# Fitting a minibinder to a Paenibacillaceae oxidoreductase

The starting design is a 63-residue minibinder that lays a helix and a strand against an SDR family NAD(P)-dependent oxidoreductase from Paenibacillaceae, possibly just one domain of it.

Target sequence: MRKTVLITGVSGGIGKELADRFAKGGHNIVLVARSESKTIELAQEYRKKYGIQATVIAKDVAATGVPEEIYTELKEKGISVDYLVNNAGFGLFGTF

Starting design: LKELKEKYPKIEGNPTEQIDKLIELFKSGKKEDVYIEDEDNVDFIDIEKINGVKIMNIETYKK

Here is the predicted structure of the unmutated complex.
């Protein structure tokens, strides 16, 4: 059973490092960041390089209601999150 | 910053070792408060488990 990691703040720094490590480790990844184009490129790289599922959510997690929107979207896509990395300076992701 | 470092155990090692150890702690699901540090940043990390989901909360401070 392949586990899924959701990571916020993946454009650089420790967030990017963690995303690379989990993707290389064969985890499916949900990438949450404000920059849609950069995040789509990263997702494509992970799909090509590691053969995993990579999902892009181009949203600002600090905006009101966005954690709930993300939860709903993942539920509709049938994606269960096993690991949550909150790197975008946002508080607790208690929605999951 | 110095007050937070007093409360959080440091993950020792070079940058690669720090990330590897962090991931190992995260996957264990054990509640931990740690920090890692490089030349430019200090990352404070809270690891917890809520409703079966393993969660890492990261706050980065520039040096």

The binder's strand 3 pairs with the target through backbone hydrogen bonds, from Lys54, Met56 and Ile58 to target Asp82, Leu84 and Asn86. Its helix 2 rests Ile19, Ile23 and Phe26 on a largely hydrophobic surface that includes target Ile14, Leu18, Phe22 and Val85.

All structures and outcomes here are model predictions, untested in the lab. Each variant makes replacements in the binder and is compared with the parent sequence, the best design so far.

## Strand 3 and helix 2

Q: Gly52 grazes target Asp82, while Met56 pairs with the target's strand and packs on its Val85. Is predicted binding enhanced by Gly52Asn with Met56Phe?

A: No, it is diminished. Phe56 keeps the pairing and reaches target Leu18 and Phe22, but the binder's Ile23, Phe26 and Lys27 each lose a contact. The ring may crowd helix 2, although Asn52, still barely in contact, could also contribute.

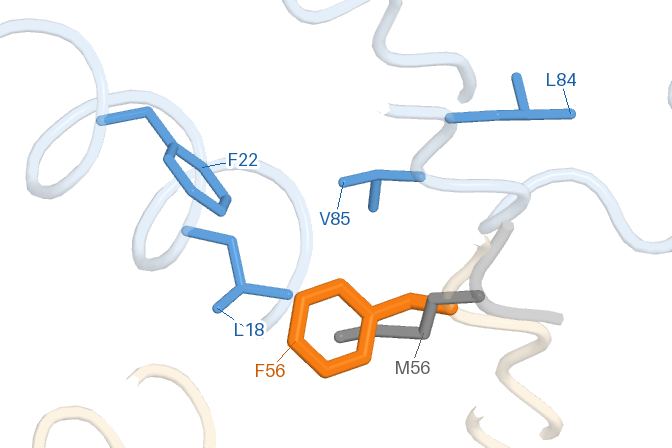
Met56Phe near target Leu18, Phe22, Leu84 and Val85, with the old side chain gray, the new one orange and target residues blue. Here and below, any dashes link polar atoms that lie close in one sampled model; a bond that most other predictions lack is treated as absent in the text.

Q: Thr16 brushes target Arg21, Asp20 forms a salt bridge with it, and Gly52 grazes target Asp82. Do Thr16Trp, Asp20Gln and Gly52Asn make the modelled binder less sticky?

A: Yes, far less sticky, and no reliable pose emerges. Glutamine lacks the charge for a salt bridge and tryptophan may be too bulky, but the three effects can't be separated.

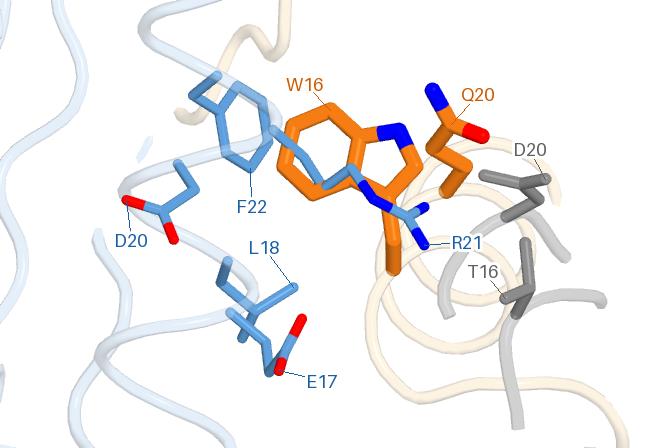
Thr16Trp and Asp20Gln laid onto the parent's pose, near target Glu17, Leu18, Asp20, Arg21 and Phe22.

## The hydrophobic surface around target Ile14 and Leu18

Q: Ile36 and Ile58 both pack on target Ile14, and Ile58 also meets target Asn87. If we introduce Ile36Leu and Ile58Ala, should we expect improvement?

A: No, expect a decline. Ala58 keeps only its backbone hydrogen bond, and Leu36 hardly reaches target Ile14, probably leaving that greasy side chain poorly covered.

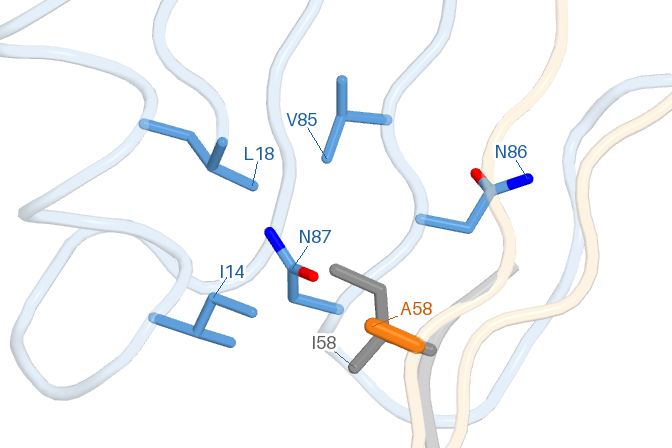
Ile58Ala near target Ile14, Leu18, Val85, Asn86 and Asn87.

Q: Ile36 rests on target Ile14, and Ile50 has no steady target contact. Is my colleague right that Ile36Gln with Ile50Leu is predicted to bind more poorly?

A: Yes, much more poorly, and the model cannot place the binder with confidence. Glutamine may suit target Ile14 badly, or Leu50 may disturb the binder's own fold.

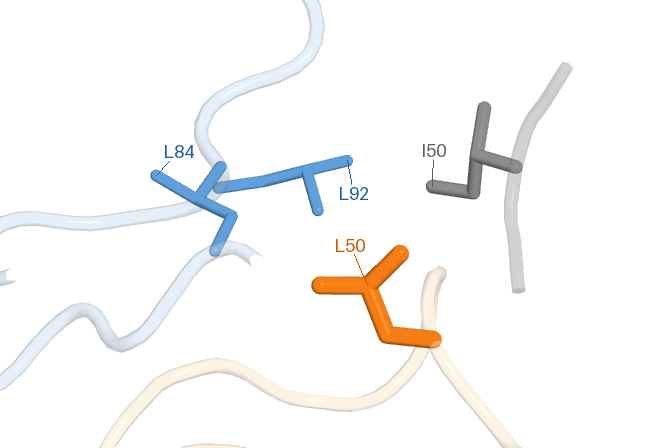
Ile50Leu laid onto the parent's pose, near target Leu84 and Leu92.

Q: Ile23 nestles against target Leu18, Arg21 and Phe22, while Glu48 and Ile50 make no steady target contact. Is predicted binding better or worse after Ile23Arg, Glu48Asp and Ile50Leu?

A: Far worse, with no trustworthy pose. A positive charge among hydrophobic residues, next to the target's own arginine, is a likely culprit. Still, Ile50Leu appears in both this variant and the previous one, so it remains a suspect.

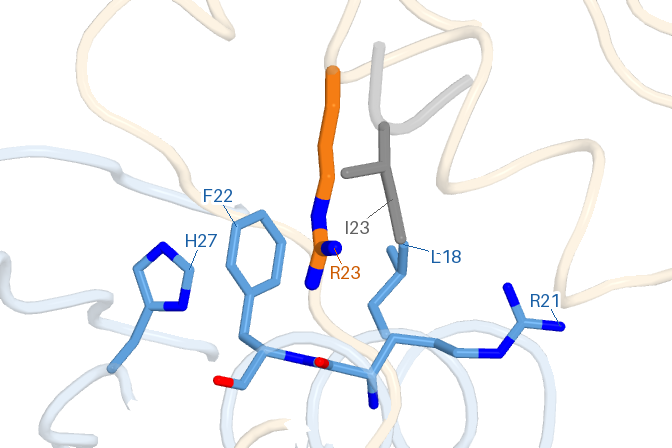
Ile23Arg laid onto the parent's pose, near target Leu18, Arg21, Phe22 and His27.

Q: Ile58 packs on target Ile14 and Asn87 and pairs with target Asn86. Does Ile58Val enhance predicted binding?

A: No, it is essentially unaltered, and the parent sequence stays. Valine keeps all those contacts. Like isoleucine, it branches at the beta carbon, a shape that suits strands, so the missing methyl seems dispensable.

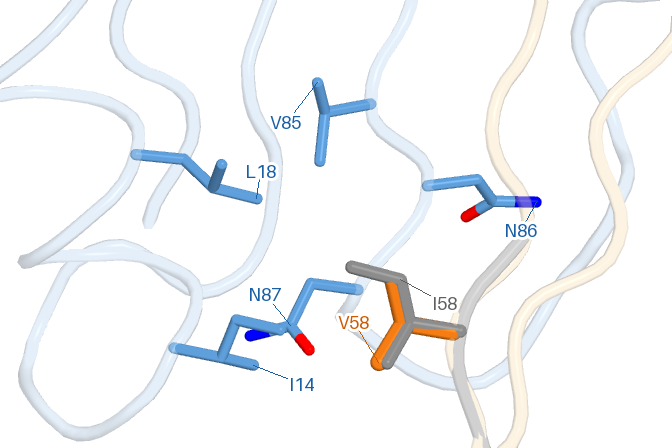
Ile58Val near target Ile14, Leu18, Val85, Asn86 and Asn87.

Q: Ile36 and Ile58 both lean on target Ile14. With Ile36Leu and Ile58Met, does the modelled binder become less sticky?

A: Yes, by a wide margin. Both still pack on target Ile14, and Met58 also reaches target Leu18, but the pose shifts. Perhaps the new shapes fit only by displacing the binder.

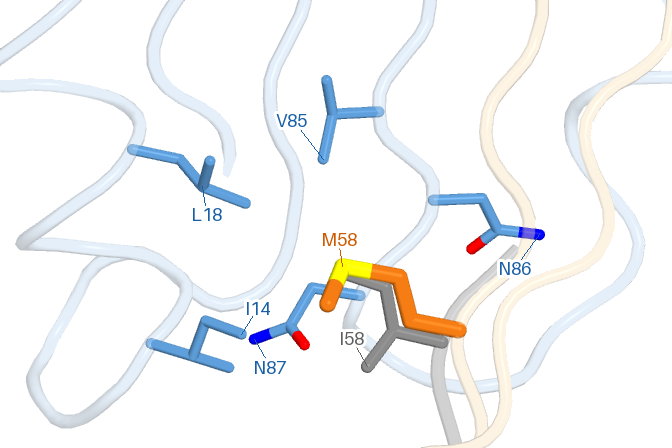
Ile58Met near target Ile14, Leu18, Val85, Asn86 and Asn87.

Q: Ile19 packs on target Ile14 and Arg21, and Ile36 on target Ile14. Should we expect improvement from Ile19Leu with Ile36Thr?

A: No, expect no meaningful change, so neither is kept. Leu19 adds contact with target Glu17, while Thr36 only skims target Ile14. A gain and a loss may cancel, or both may matter little.

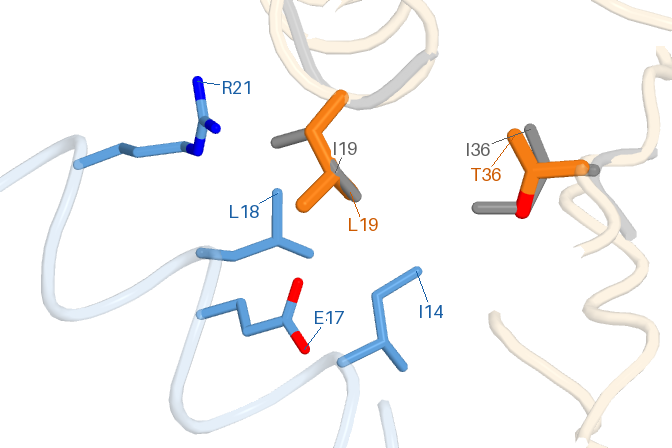
Ile19Leu and Ile36Thr near target Ile14, Glu17, Leu18 and Arg21.

## Along the paired strands

Q: Ile55 packs only on target Leu84. Is it true, as my colleague thinks, that Ile55Tyr is predicted to bind more poorly?

A: No, it is predicted to bind more strongly, and becomes the parent sequence. Tyr55 keeps target Leu84, packs on target Leu92, Phe93 and Gly94, and hydrogen-bonds to the backbone of target Gly94 and Phe96. The binder's Ile50 and Asn57 also pick up target Phe93. Tyrosine probably suits this loop because it offers both a broad ring and a polar tip.

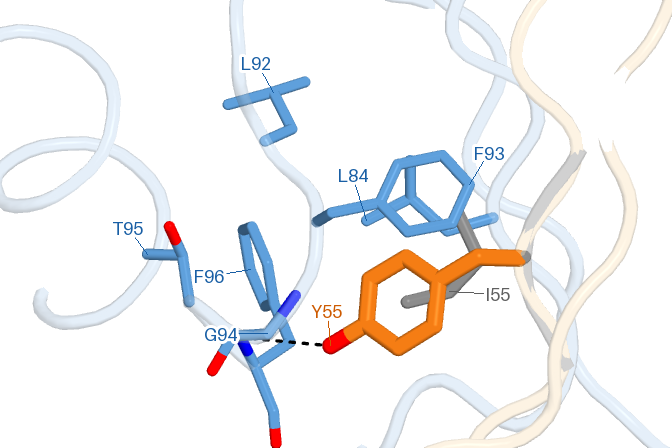
Ile55Tyr near target Leu84, Leu92, Phe93, Gly94, Thr95 and Phe96.

Q: Asp43 touches target Ile14, while Lys54 pairs with the target's strand and lies on its Tyr83. Is predicted binding better or worse after Asp43Tyr and Lys54His?

A: Better, and both enter the parent sequence. The contact partners are unchanged, so they don't explain the gain. Tyrosine may be a better neighbor for target Ile14 than a carboxylate, and histidine may sit well on target Tyr83, but neither is tried alone.

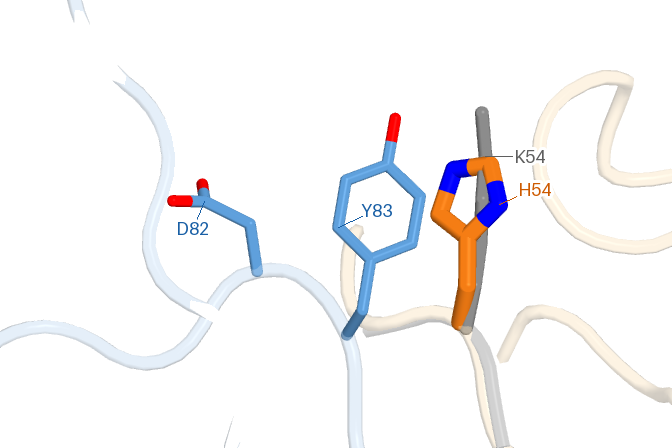
Lys54His near target Asp82 and Tyr83.

Q: Asn57 hydrogen-bonds to target Asn86, and Ile58 packs on target Ile14 and Asn87. Do Asn57Ser and Ile58Met enhance predicted binding?

A: No, they diminish it. Ser57 touches target Phe93 but loses the hydrogen bond, perhaps because it is too short. Met58 keeps the same partners, though its shape may also cost something.

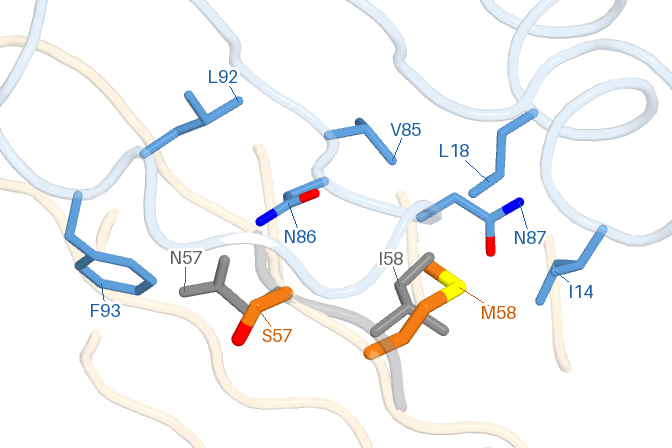
Ile58Met and Asn57Ser near target Ile14, Leu18, Val85, Asn86, Asn87, Leu92 and Phe93.

Q: His54 and Met56 pair with the target's strand and pack on its Tyr83 and Val85, respectively. Do His54Trp and Met56Val make the modelled binder less sticky?

A: Yes, much less. Both keep their partners, while the binder's Lys27 loses target Tyr83 and Ile58 gains target Val85. Such small shifts don't explain the drop, though tryptophan may crowd its site or valine may leave a gap.

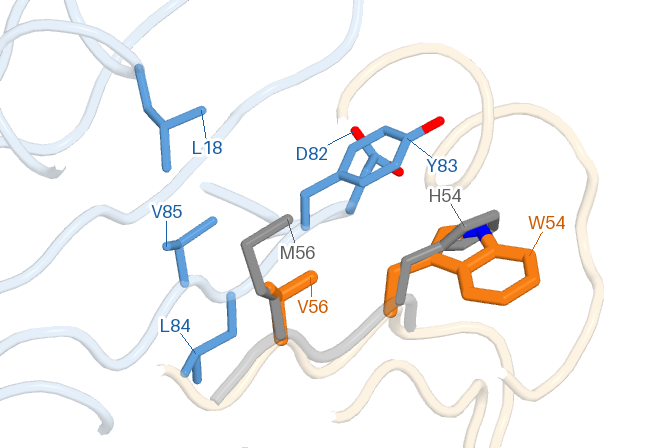
Met56Val and His54Trp near target Leu18, Asp82, Tyr83, Leu84 and Val85.

## Helix 2, the loop and strand 3

Q: Thr16 brushes target Arg21, Ile19 now packs on target Glu17 and Arg21, and Asp33 has no steady target contact. Should we expect improvement from Thr16Ser, Ile19Leu and Asp33Arg?

A: Yes, improvement is expected, and all three join the parent sequence. Ser16 hydrogen-bonds to target Arg21, Leu19 adds target Ile14, and the binder's Lys27 gains a hydrogen bond to target His27. Arg33 makes no steady contact. Helix 2 seems better seated, but no single replacement can take the credit, and Leu19 appeared earlier in a neutral variant.

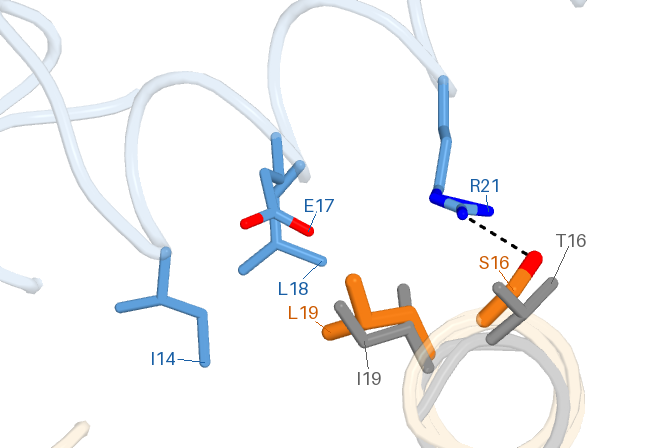
Ile19Leu and Thr16Ser near target Ile14, Glu17, Leu18 and Arg21.

Q: Gly52, in a loop, only grazes target Asp82. Is my colleague right that Gly52Lys is predicted to bind more poorly?

A: No, predicted binding is comparable, and glycine stays. Lys52 also barely meets target Asp82, so the opposite charges apparently form no useful pair.

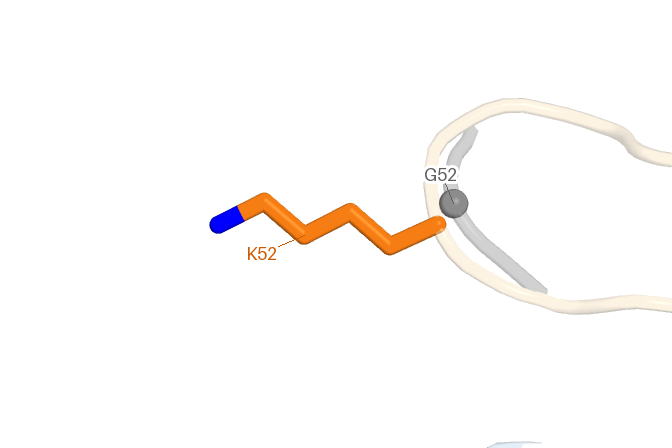
Gly52Lys, with no target residue close enough to be drawn.

Q: Tyr43 packs on target Ile14, Val53 on target Phe96, and Met56 on target Val85. Is predicted binding better or worse after Tyr43Val, Val53Leu and Met56Ile?

A: Far worse. Val43 and Ile56 keep their partners, but Leu53 trades target Phe96 for target Val81, Asp82, Leu84 and Phe93, and the binder's Lys27 loses its hydrogen bond. Leucine may disturb the target's loop, or the other two may fill their spaces less well.

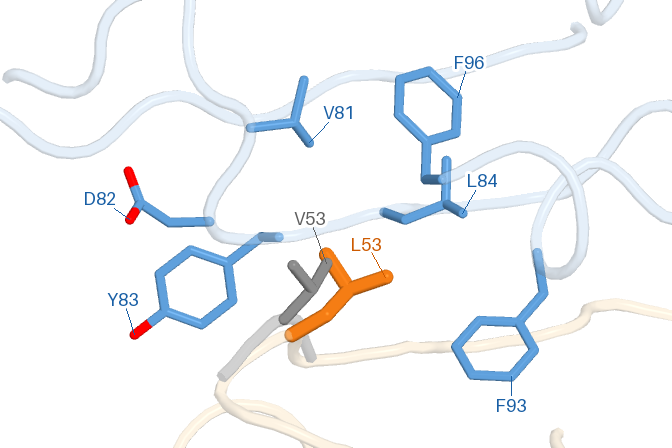
Val53Leu near target Val81, Asp82, Tyr83, Leu84, Phe93 and Phe96.

Q: Ile58 still packs on target Ile14 and Asn87. Does Ile58Met alone enhance predicted binding?

A: No, it is diminished, although the contact partners are the same. Since valine was tolerated here and every variant with methionine or alanine declined, the position probably prefers a compact, beta-branched side chain.

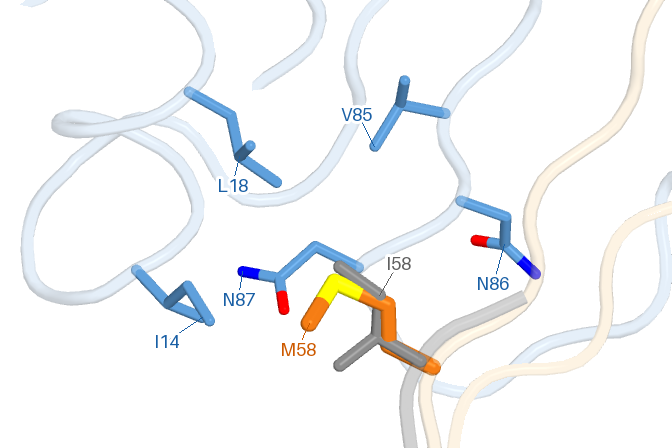
Ile58Met near target Ile14, Leu18, Val85, Asn86 and Asn87.

## What this target wants

The best design carries Thr16Ser, Ile19Leu, Asp33Arg, Asp43Tyr, Lys54His and Ile55Tyr. It has a confidently modelled interface and is predicted to bind far better than the starting design.

Final design: LKELKEKYPKIEGNPSEQLDKLIELFKSGKKERVYIEDEDNVYFIDIEKINGVHYMNIETYKK

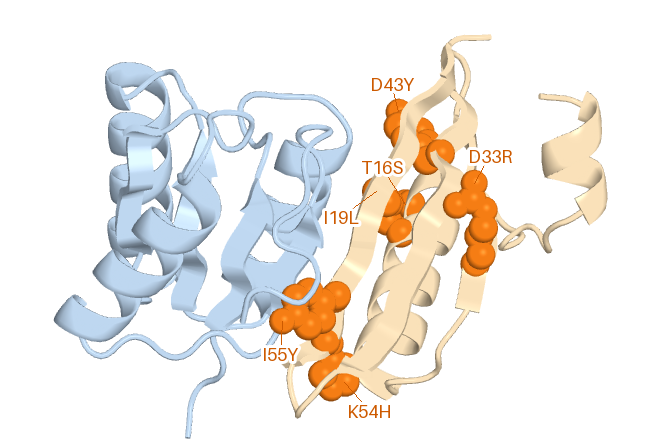
The final complex, with the target pale blue, the binder pale orange and side chains that differ from the start as orange spheres.

The predictions favor a binder strand paired with target Asp82, Leu84 and Asn86. Along it, the clearest preferences are tyrosine at 55, to engage the target's loop, and isoleucine or valine at 58, against target Ile14. With less certainty, they favor Val53, His54, a flexible Met56 and a hydrogen-bonding Asn57, plus Tyr43 on the binder's strand 2.

On helix 2, they favor hydrophobic Leu19, Ile23 and Phe26 over the target's greasy surface, with Ser16 and Asp20 as polar partners for target Arg21, and Lys27 reaching target His27.

They argue against methionine at 58 and, on evidence from combined replacements, against a charge at 23, tryptophan at 16 or 54, and losing Asp20 or Met56. Extra contacts alone are no guide, since several variants gain them while predicted binding falls.